The surface of NrdR that this minibinder covers is built from helices and the loop joining two of them. It mixes greasy patches with many positive charges, and a few acidic residues sit in and beside the loop. NrdR is a bacterial repressor of ribonucleotide reductase genes. Structures and outcomes alike are computed by a model here; they are likely, but nobody has measured them.

Target sequence, NrdR: MKCPKCDFIDTKVLESRVSVDGRSIRRRRNCLKCHHRYTTYEKEEELMLQVKKKDGTFDDFSHEKIVRAISMACRKRQISIDQIEVMVNSIEVQLRAEGDRIIPSSRIGDLIMKRLRQTDHVAYVRFASIYKDFKDPEEFVRELKGLKGTRDKEKDVPTQLS

Starting binder sequence: QLSPRQFVYELIRLNRAFKHAKSKKERARKKRELAEFLNAPNFEQHALRVIRLVKQGKFHPKGADDQ

Folding the sequences together gives this model.
Amino acid sequence: MKCPKCDFIDTKVLESRVSVDGRSIRRRRNCLKCHHRYTTYEKEEELMLQVKKKDGTFDDFSHEKIVRAISMACRKRQISIDQIEVMVNSIEVQLRAEGDRIIPSSRIGDLIMKRLRQTDHVAYVRFASIYKDFKDPEEFVRELKGLKGTRDKEKDVPTQLS
Amino acid sequence: QLSPRQFVYELIRLNRAFKHAKSKKERARKKRELAEFLNAPNFEQHALRVIRLVKQGKFHPKGADDQ
């Protein structure tokens, strides 16, 4: 490893300690030429998730894409960007905990729909109508009949816009 | 004004037109049409009305508001 001060290739490790959470190694280093002391961290490379789309192509997992999709579904609803970020973070945590490197786009869509069902039924309808690709109104009705226990609130339909 | 049935049919029609577009230019046009519908000022009112009717068992996918 190059010394960050003088570019000499050799350094001595003075100390290694496992982090408090057990997931990284902190190393204190000394350059063998200029004696500069510095710290390095070694940790697992973060798992890079891939999304397999319906057409068989692959994209990188994108937190921003999911935020954008949910934001569009939540347009004009009383749902803050902070609530959306919490929702997307919970989806990402769940996907990483499931352990698969390749995730079907259908799985991501299902997780978004689950969160929206629990949050706002209008946002759910907006997203589901695109995501589910309903062939006819009977499929649409069947999907909506599953909405139970959560009251739709008539919040913030701006009177000026209607 | 759209009836509850007309709203659902139009939503399905616009989405299917977007997904089955045959060219990049047509897909972009259909995407814009769908987005305008989804973002219309009265979308939320129509969606809430449809949800309410479905929960009450009063939404008729066929027939009742056909003219």

Three binder helices do most of the work. Helix 1 lies along the target's loop, where binder N15 hydrogen-bonds to the backbone of target S129 and binder R16 forms a salt bridge with target D133. Helix 2 brings binder L38 to target R126 and I130. Helix 3 sets binder F43, L48, I51 and V54 along a largely nonpolar strip that includes target V122, V125, V141 and L144. This start is the first working design.

## Candidate 1: L11D and E44Y

How is the thermodynamic favourability of binding affected by L11D together with E44Y?

Prediction: It goes down with this pair of substitutions, so the working design stays as it is. On helix 1, L11 rests against target S129; D11 hydrogen-bonds to it instead. On helix 3, E44 touches target R77 and V122 and pairs with R126; Y44 keeps the first two contacts but loses the salt bridge. One likely factor is the charge that replaces a nonpolar side chain at position 11, though the pair cannot be separated.

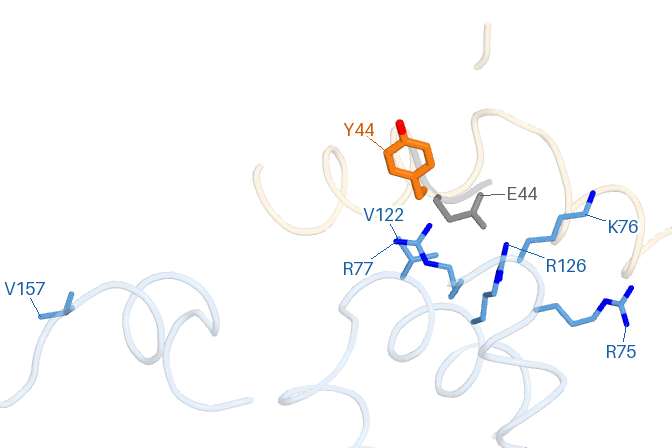
Close-up of E44Y, with the old side chain gray, the new one orange and target residues including R77, V122 and R126 blue. Here and below, any dashes link polar atoms that lie close in one sampled model; the discussion ignores those that don't recur across predictions.

## Candidate 2: A40S

I am working through a panel of designs and would really appreciate your view: does A40S make the binder stick better to the target?

Prediction: No, A40S leaves binding roughly where it was, and it is not carried forward. Position 40 is in the loop after helix 2, at the fringe of the interface, where both alanine and serine only graze target K76. So small a change at so remote a spot probably has little to act on.

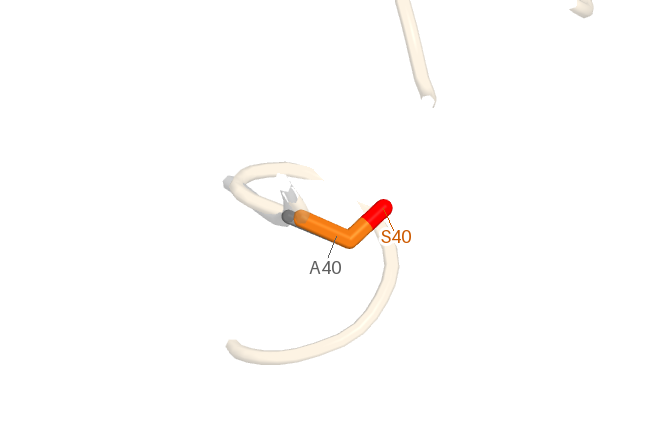
Close-up of A40S, with no target residue close enough to be drawn.

## Candidate 3: N39R and F43Y

How does N39R combined with F43Y alter the way the binder recognises the target?

Prediction: Recognition worsens with the two substitutions, and the working design is kept. At the end of helix 2, N39 has only slight contact with target R75 and K76, whereas R39 lies against R75. On helix 3, F43 touches target V122 and R126, and Y43 keeps only R126. Repulsion between R39 and the like-charged R75 may contribute, but the share of each substitution is unknown.

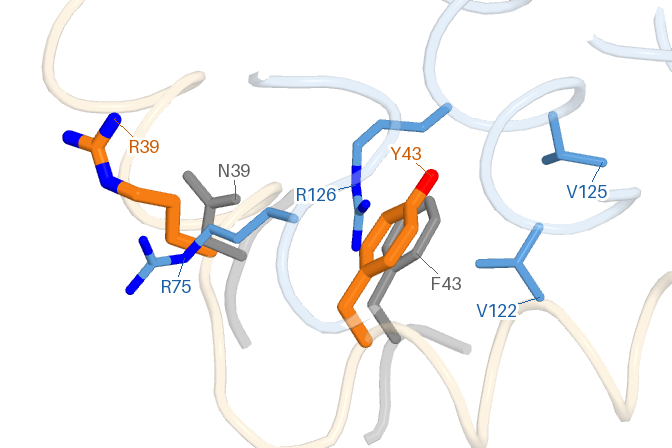
Close-up of F43Y and N39R, with target residues R75, V122, V125 and R126.

## Candidate 4: L11P and N15D

Suppose L11P and N15D were introduced into the binder. What would happen to its binding?

Prediction: It would probably weaken with both in place, so neither is adopted. P11 still touches target S129, as L11 did. N15, one helical turn further on, loses its hydrogen bond to the backbone of S129, and D15 sits near target D133. Two negative charges close together may well be unfavourable. The neighbours shift too: binder R16 gives up its salt bridge with D133.

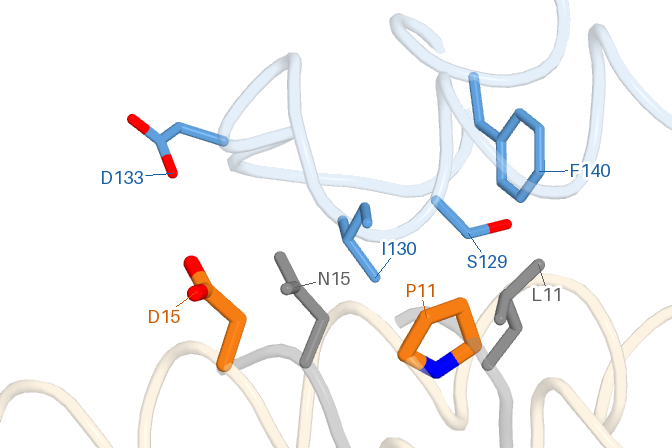
Close-up of L11P and N15D, with target residues S129, I130, D133 and F140.

## Candidate 5: A40Y and F43E

Would A40Y plus F43E be a step backward for this binder?

Prediction: Yes, binding worsens by a large margin with this pair, and the working design does not change. Y40 meets target K76 as lightly as A40 did. F43 rests on target V122 and R126; E43 gains a salt bridge with R126 but leaves V122. A charge in place of a nonpolar ring beside V122 is a plausible cost that the salt bridge does not repay, although A40Y was present as well.

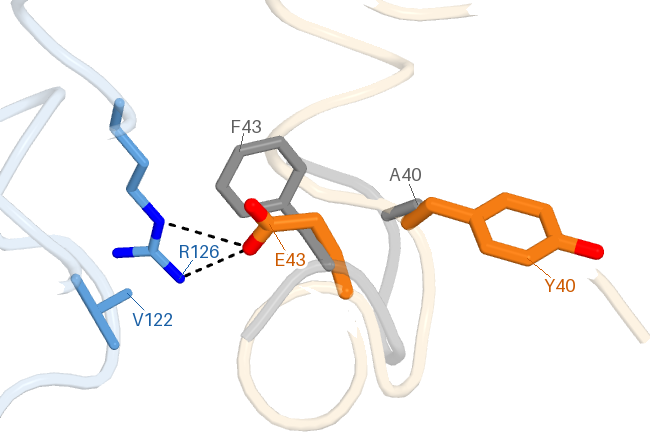
Close-up of F43E and A40Y, with target residues V122 and R126.

## Candidate 6: L11E and L38R

Is binding to the target worse or better with L11E and L38R?

Prediction: Worse, and by a lot, for the two together; the working design stands. E11 still touches target S129 and adds a hydrogen bond to it. On helix 2, L38 lies against target R126 and I130, while R38 retains I130 and the backbone hydrogen bond to R126. Most contacts survive, so they explain little. The likelier trouble is that two nonpolar side chains become charged.

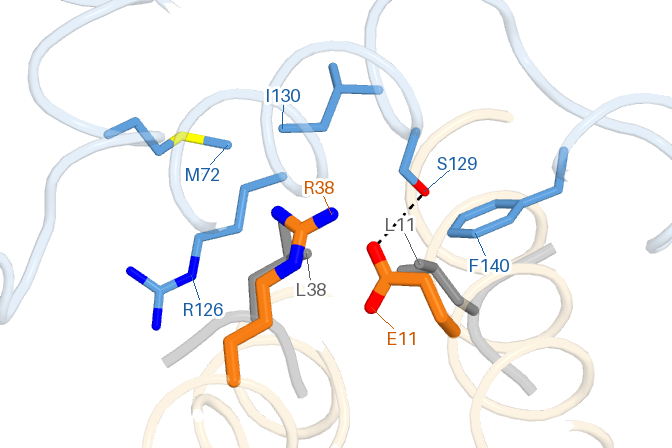
Close-up of L38R and L11E, with target residues including R126, S129 and I130.

## Candidate 7: N39F and E44A

How is the thermodynamic favourability of binding affected by N39F with E44A?

Prediction: It goes up with this pair, and both substitutions join the working design. N39 had little contact; F39 lies across target M72, R75 and R126. A44 keeps E44's contact with target V122 but gives up R77 and the salt bridge with R126. The added nonpolar surface at position 39 probably helps, but the two changes came together, so neither can claim the gain.

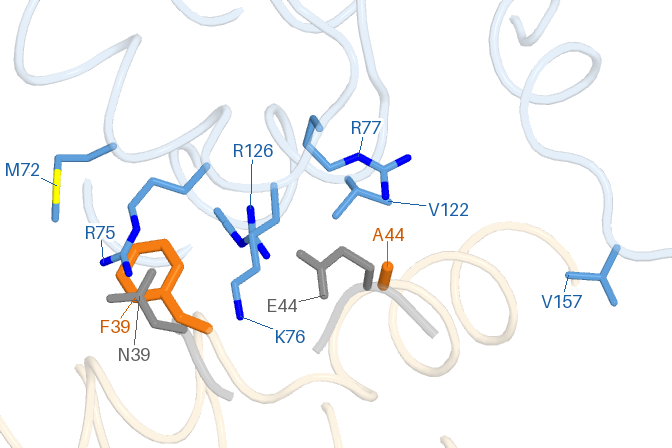
Close-up of E44A and N39F, with target residues including M72, R75, V122 and R126.

## Candidate 8: I12D and N15Y

I am comparing further designs and would value your opinion: do I12D and N15Y make the binder stick better to the target?

Prediction: No, the pair makes binding worse, and the working design is retained. On helix 1, I12 touches target F134, D136 and P137; D12 keeps only P137. N15 loses its hydrogen bond to the backbone of S129, while Y15 rests on target I130 and D133 and hydrogen-bonds to D133. Swapping a nonpolar side chain for a charged one at position 12 may be part of the cost.

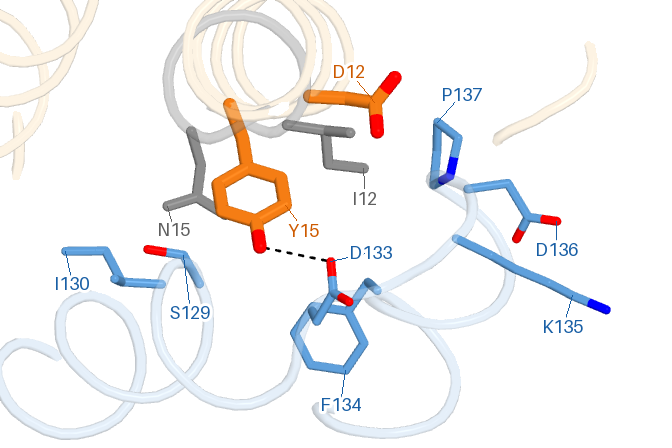
Close-up of N15Y and I12D, with target residues including S129, D133, F134 and P137.

## Candidate 9: F43V and I51L

How does the combination of F43V and I51L alter the way the binder recognises the target?

Prediction: Recognition is essentially unchanged by the two, and they are not adopted. V43 is left with a faint contact to target R126, where F43 also reached V122 and V125. Further along helix 3, L51 keeps I51's contacts with target H121 and L144 but not those with V125 and L147. The lost contacts do not explain the level result; both replacements do remain nonpolar.

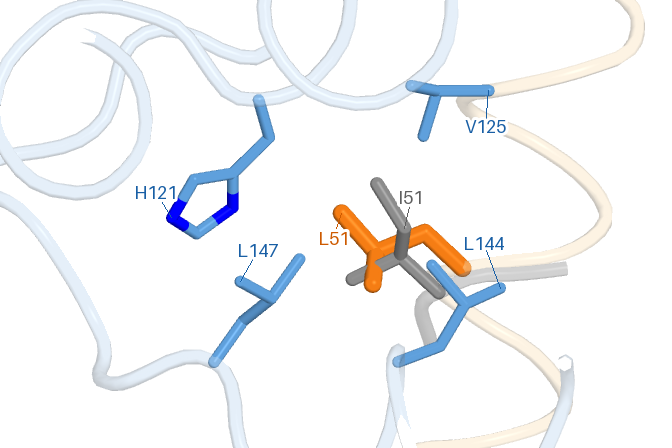
Close-up of I51L, with target residues H121, V125, L144 and L147.

## Candidate 10: N15Y and L48K

Suppose N15Y and L48K were introduced into the binder. What would happen to its binding?

Prediction: It would probably weaken with both, so the working design is unaltered. Y15 now hydrogen-bonds to the backbone of target I130 instead of S129, and leans on I130 and D133. On helix 3, K48 still touches target V122 as L48 did, but its positive charge comes near target R77. That repulsion is a possible cost, not separable here from the change at position 15.

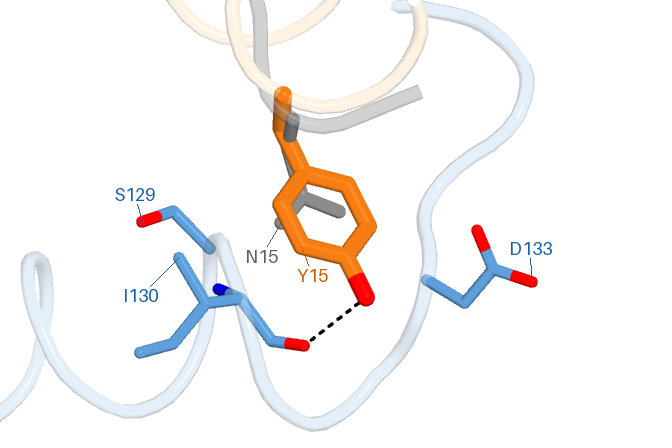
Close-up of N15Y, with target residues S129, I130 and D133.

## Candidate 11: L11P

Would L11P alone be a step backward for this binder?

Prediction: No, L11P is more like standing still, and L11 stays. P11 keeps the contact with target S129 and loses the one with F140. Nearby, binder K19 takes over the salt bridge with target D133 from binder R16. The exchange may roughly balance. Proline is nonpolar, like leucine, unlike the acidic residues tried here in losing pairs.

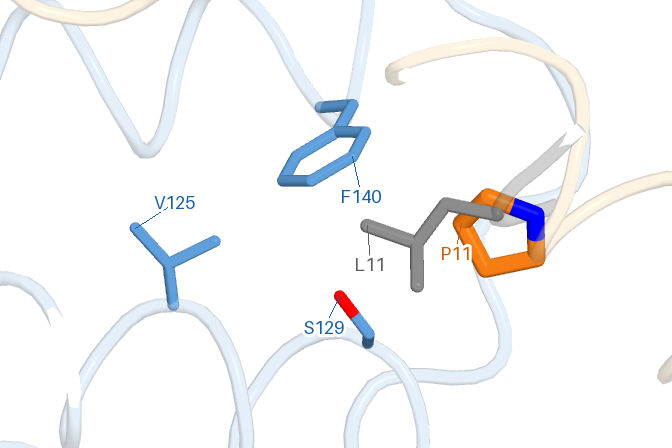
Close-up of L11P, with target residues V125, S129 and F140.

## Candidate 12: I12Q and F39P

Is binding to the target worse or better with I12Q and F39P?

Prediction: Worse with the two combined, and the working design holds. Q12 still touches target D136 and P137 and hydrogen-bonds to the backbone of F134 and K135. P39 loses all of F39's contacts with target M72, R75 and R126. Losing that aromatic surface is a likely contributor, though I12Q may also matter.

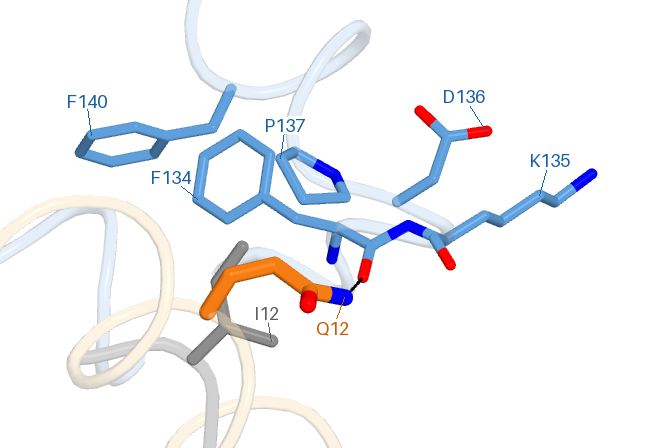
Close-up of I12Q, with target residues F134, K135, D136, P137 and F140.

## Candidate 13: F39Y and P61R

How is the thermodynamic favourability of binding affected by F39Y along with P61R?

Prediction: It is about the same with both, and neither is carried forward. Y39 keeps F39's contacts with target M72, R75 and R126 and adds a hydrogen bond to the backbone of M72. In the loop after helix 3, R61 gives up P61's contacts with target P137, E138 and V141. Retaining an aromatic ring at position 39 probably helps hold the result level.

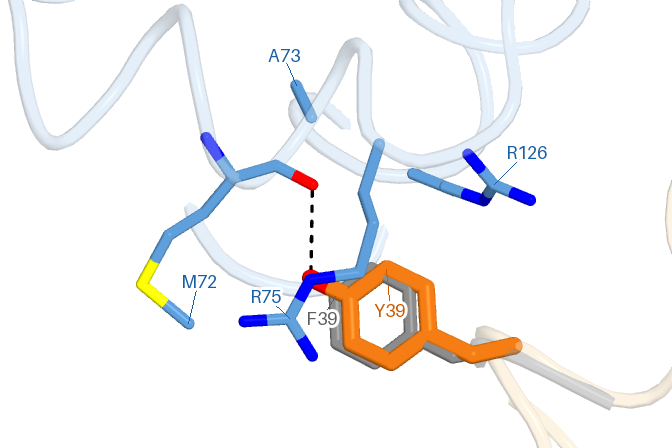
Close-up of F39Y, with target residues M72, A73, R75 and R126.

## Candidate 14: N15Y

Here is another from the panel, and a second opinion would help: does N15Y alone make the binder stick better to the target?

Prediction: No, N15Y makes binding worse by itself, so N15 remains. Its hydrogen bond to the backbone of target S129 is replaced by one to the backbone of I130, with added contact to I130 and D133. Those gains evidently do not compensate in the model; the much larger side chain may suit this spot poorly.

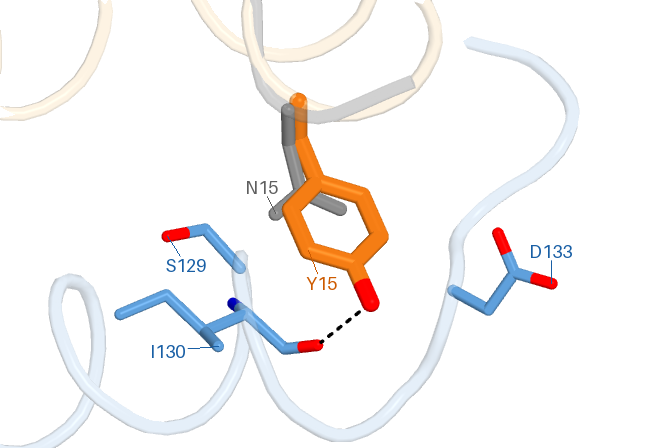
Close-up of N15Y, with target residues S129, I130 and D133.

## Candidate 15: F39Y

How does F39Y on its own alter the way the binder recognises the target?

Prediction: Recognition is much the same with F39Y, and F39 stays. The tyrosine covers target M72, R75 and R126 as the phenylalanine does, and again hydrogen-bonds to the backbone of M72. The shared aromatic ring probably matters more than the added hydroxyl. Since F39Y is level with or without P61R, the change at position 61 also appears to cost little.

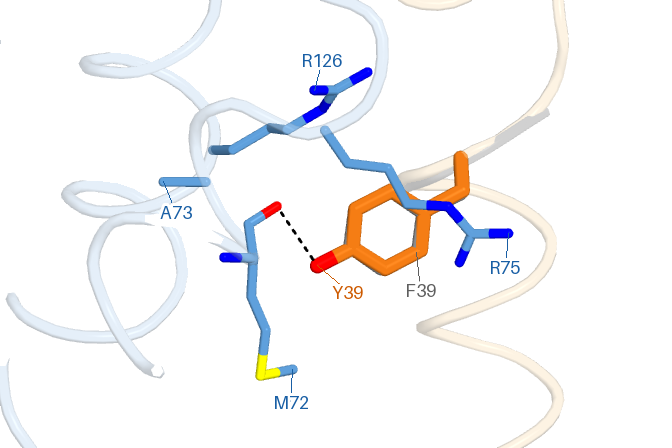
Close-up of F39Y, with target residues M72, A73, R75 and R126.

## Candidate 16: K55L

Suppose K55L were introduced into the binder. What would happen to its binding?

Prediction: It would likely improve with K55L, which enters the working design. Near the end of helix 3, K55 touches target L147; L55 lies instead against target K145 and K148. Removing a positive charge from a neighbourhood of target lysines is a reasonable explanation. Because this substitution is alone, the predicted gain belongs to it.

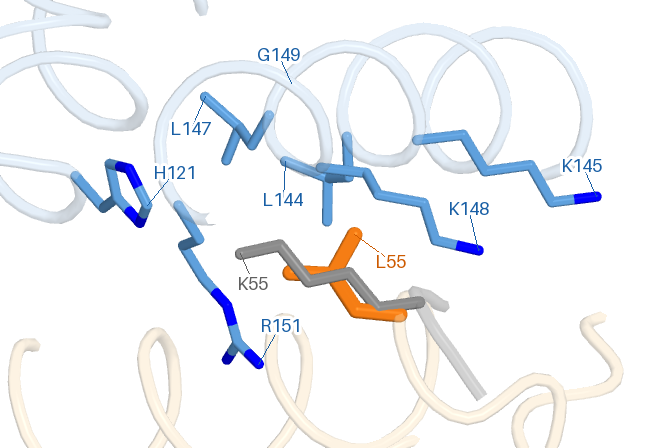
Close-up of K55L, with target residues including L144, K145, L147 and K148.

## Candidate 17: K19H

Would K19H be a step backward for this binder?

Prediction: No, K19H is closer to standing still, and K19 is kept. On helix 1, K19 hydrogen-bonds to the backbone of target I130 and Y131 and touches K132 and D133. H19 keeps the hydrogen bond to I130, exchanges Y131 for K132, and holds both other contacts. Both side chains are polar and able to hydrogen-bond, which probably accounts for the tie.

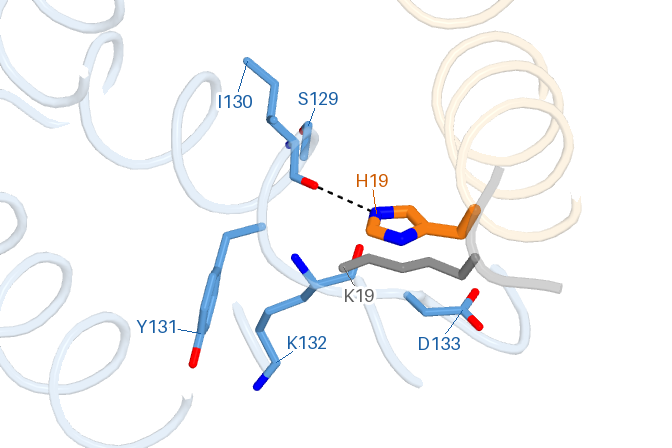
Close-up of K19H, with target residues S129, I130, Y131, K132 and D133.

## Candidate 18: Y9E

Is binding to the target worse or better with Y9E?

Prediction: Neither; Y9E leaves it about the same, and Y9 stays. Near the start of helix 1, Y9 rests on target P137, and E9 has no lasting contact with the target. The level result suggests that this single contact contributes little.

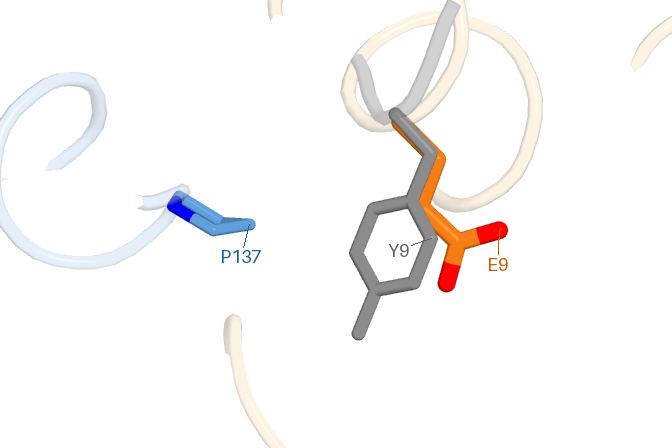
Close-up of Y9E, with target residue P137.

## Candidate 19: F18I and L55M

How is the thermodynamic favourability of binding affected by F18I and L55M together?

Prediction: It goes down with the pair, and the working design is left alone. On helix 1, F18 touches target I130, which the smaller I18 does not. M55 touches target L147 and K148, where L55 touches K145 and K148. Binder R16 and K19 also lose hydrogen bonds to the target's loop backbone. The lost aromatic contact may contribute, but the two effects are not separated.

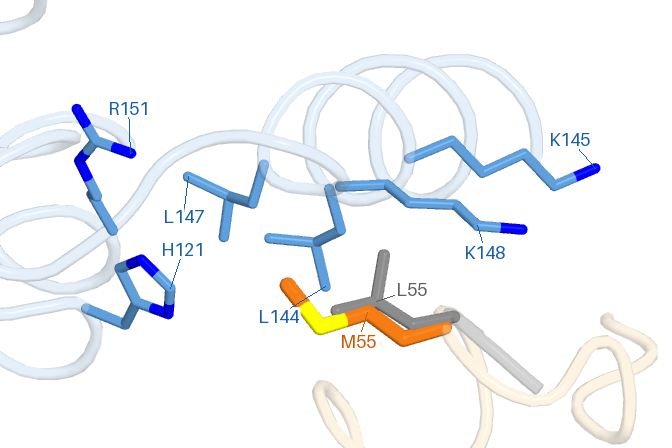
Close-up of L55M, with target residues including K145, L147 and K148.

## The design that remains

The overall best is the start plus N39F, E44A and K55L, and its predicted advantage over the start is large.

Final binder sequence: QLSPRQFVYELIRLNRAFKHAKSKKERARKKRELAEFLFAPNFAQHALRVIRLVLQGKFHPKGADDQ

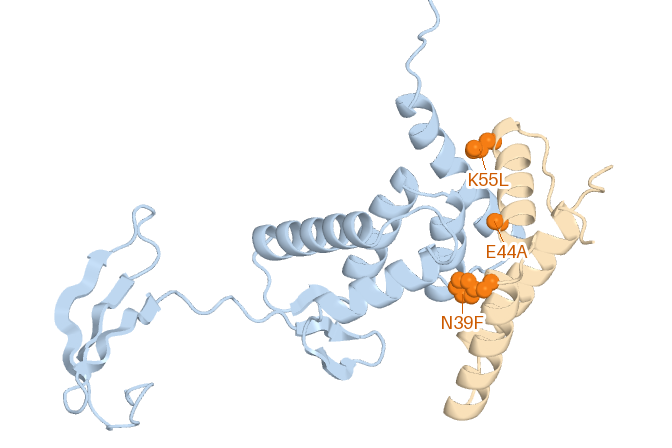
The whole final complex, with the target pale blue, the binder pale orange and the side chains that differ from the start as orange spheres.

## What this target wants from a binder

The predictions favor a nonpolar face on helices 2 and 3. Position 39 suits an aromatic side chain over target M72, R75 and R126: phenylalanine and tyrosine score alike, while arginine and proline appear only in losing pairs. Position 55 favors leucine over lysine beside target K145 and K148. Alanine is acceptable at 44, though its own effect is unresolved. Position 43 probably needs to stay nonpolar, since valine is tolerated alongside I51L and glutamate appears in a heavy loss. Charge at 38 or 48 looks risky, but was only seen in pairs.

On helix 1, the predictions favor keeping N15, whose side chain hydrogen-bonds to the target's loop backbone; tyrosine is worse there even alone, and aspartate loses in a pair. Position 11 accepts leucine or proline, while acidic residues there accompany losses. I12 is best left nonpolar, with the same caution about pairs. Position 19 takes lysine or histidine. Positions 9, 40 and 61 look forgiving. The salt bridges from binder R16 to target D133 and from binder K62 to target E138 suit their charges, but neither binder residue was varied, so their importance remains open.

Above all, avoid adding positive charge beside the target's arginines and lysines, negative charge beside D133, or any charge where a nonpolar side chain already fits.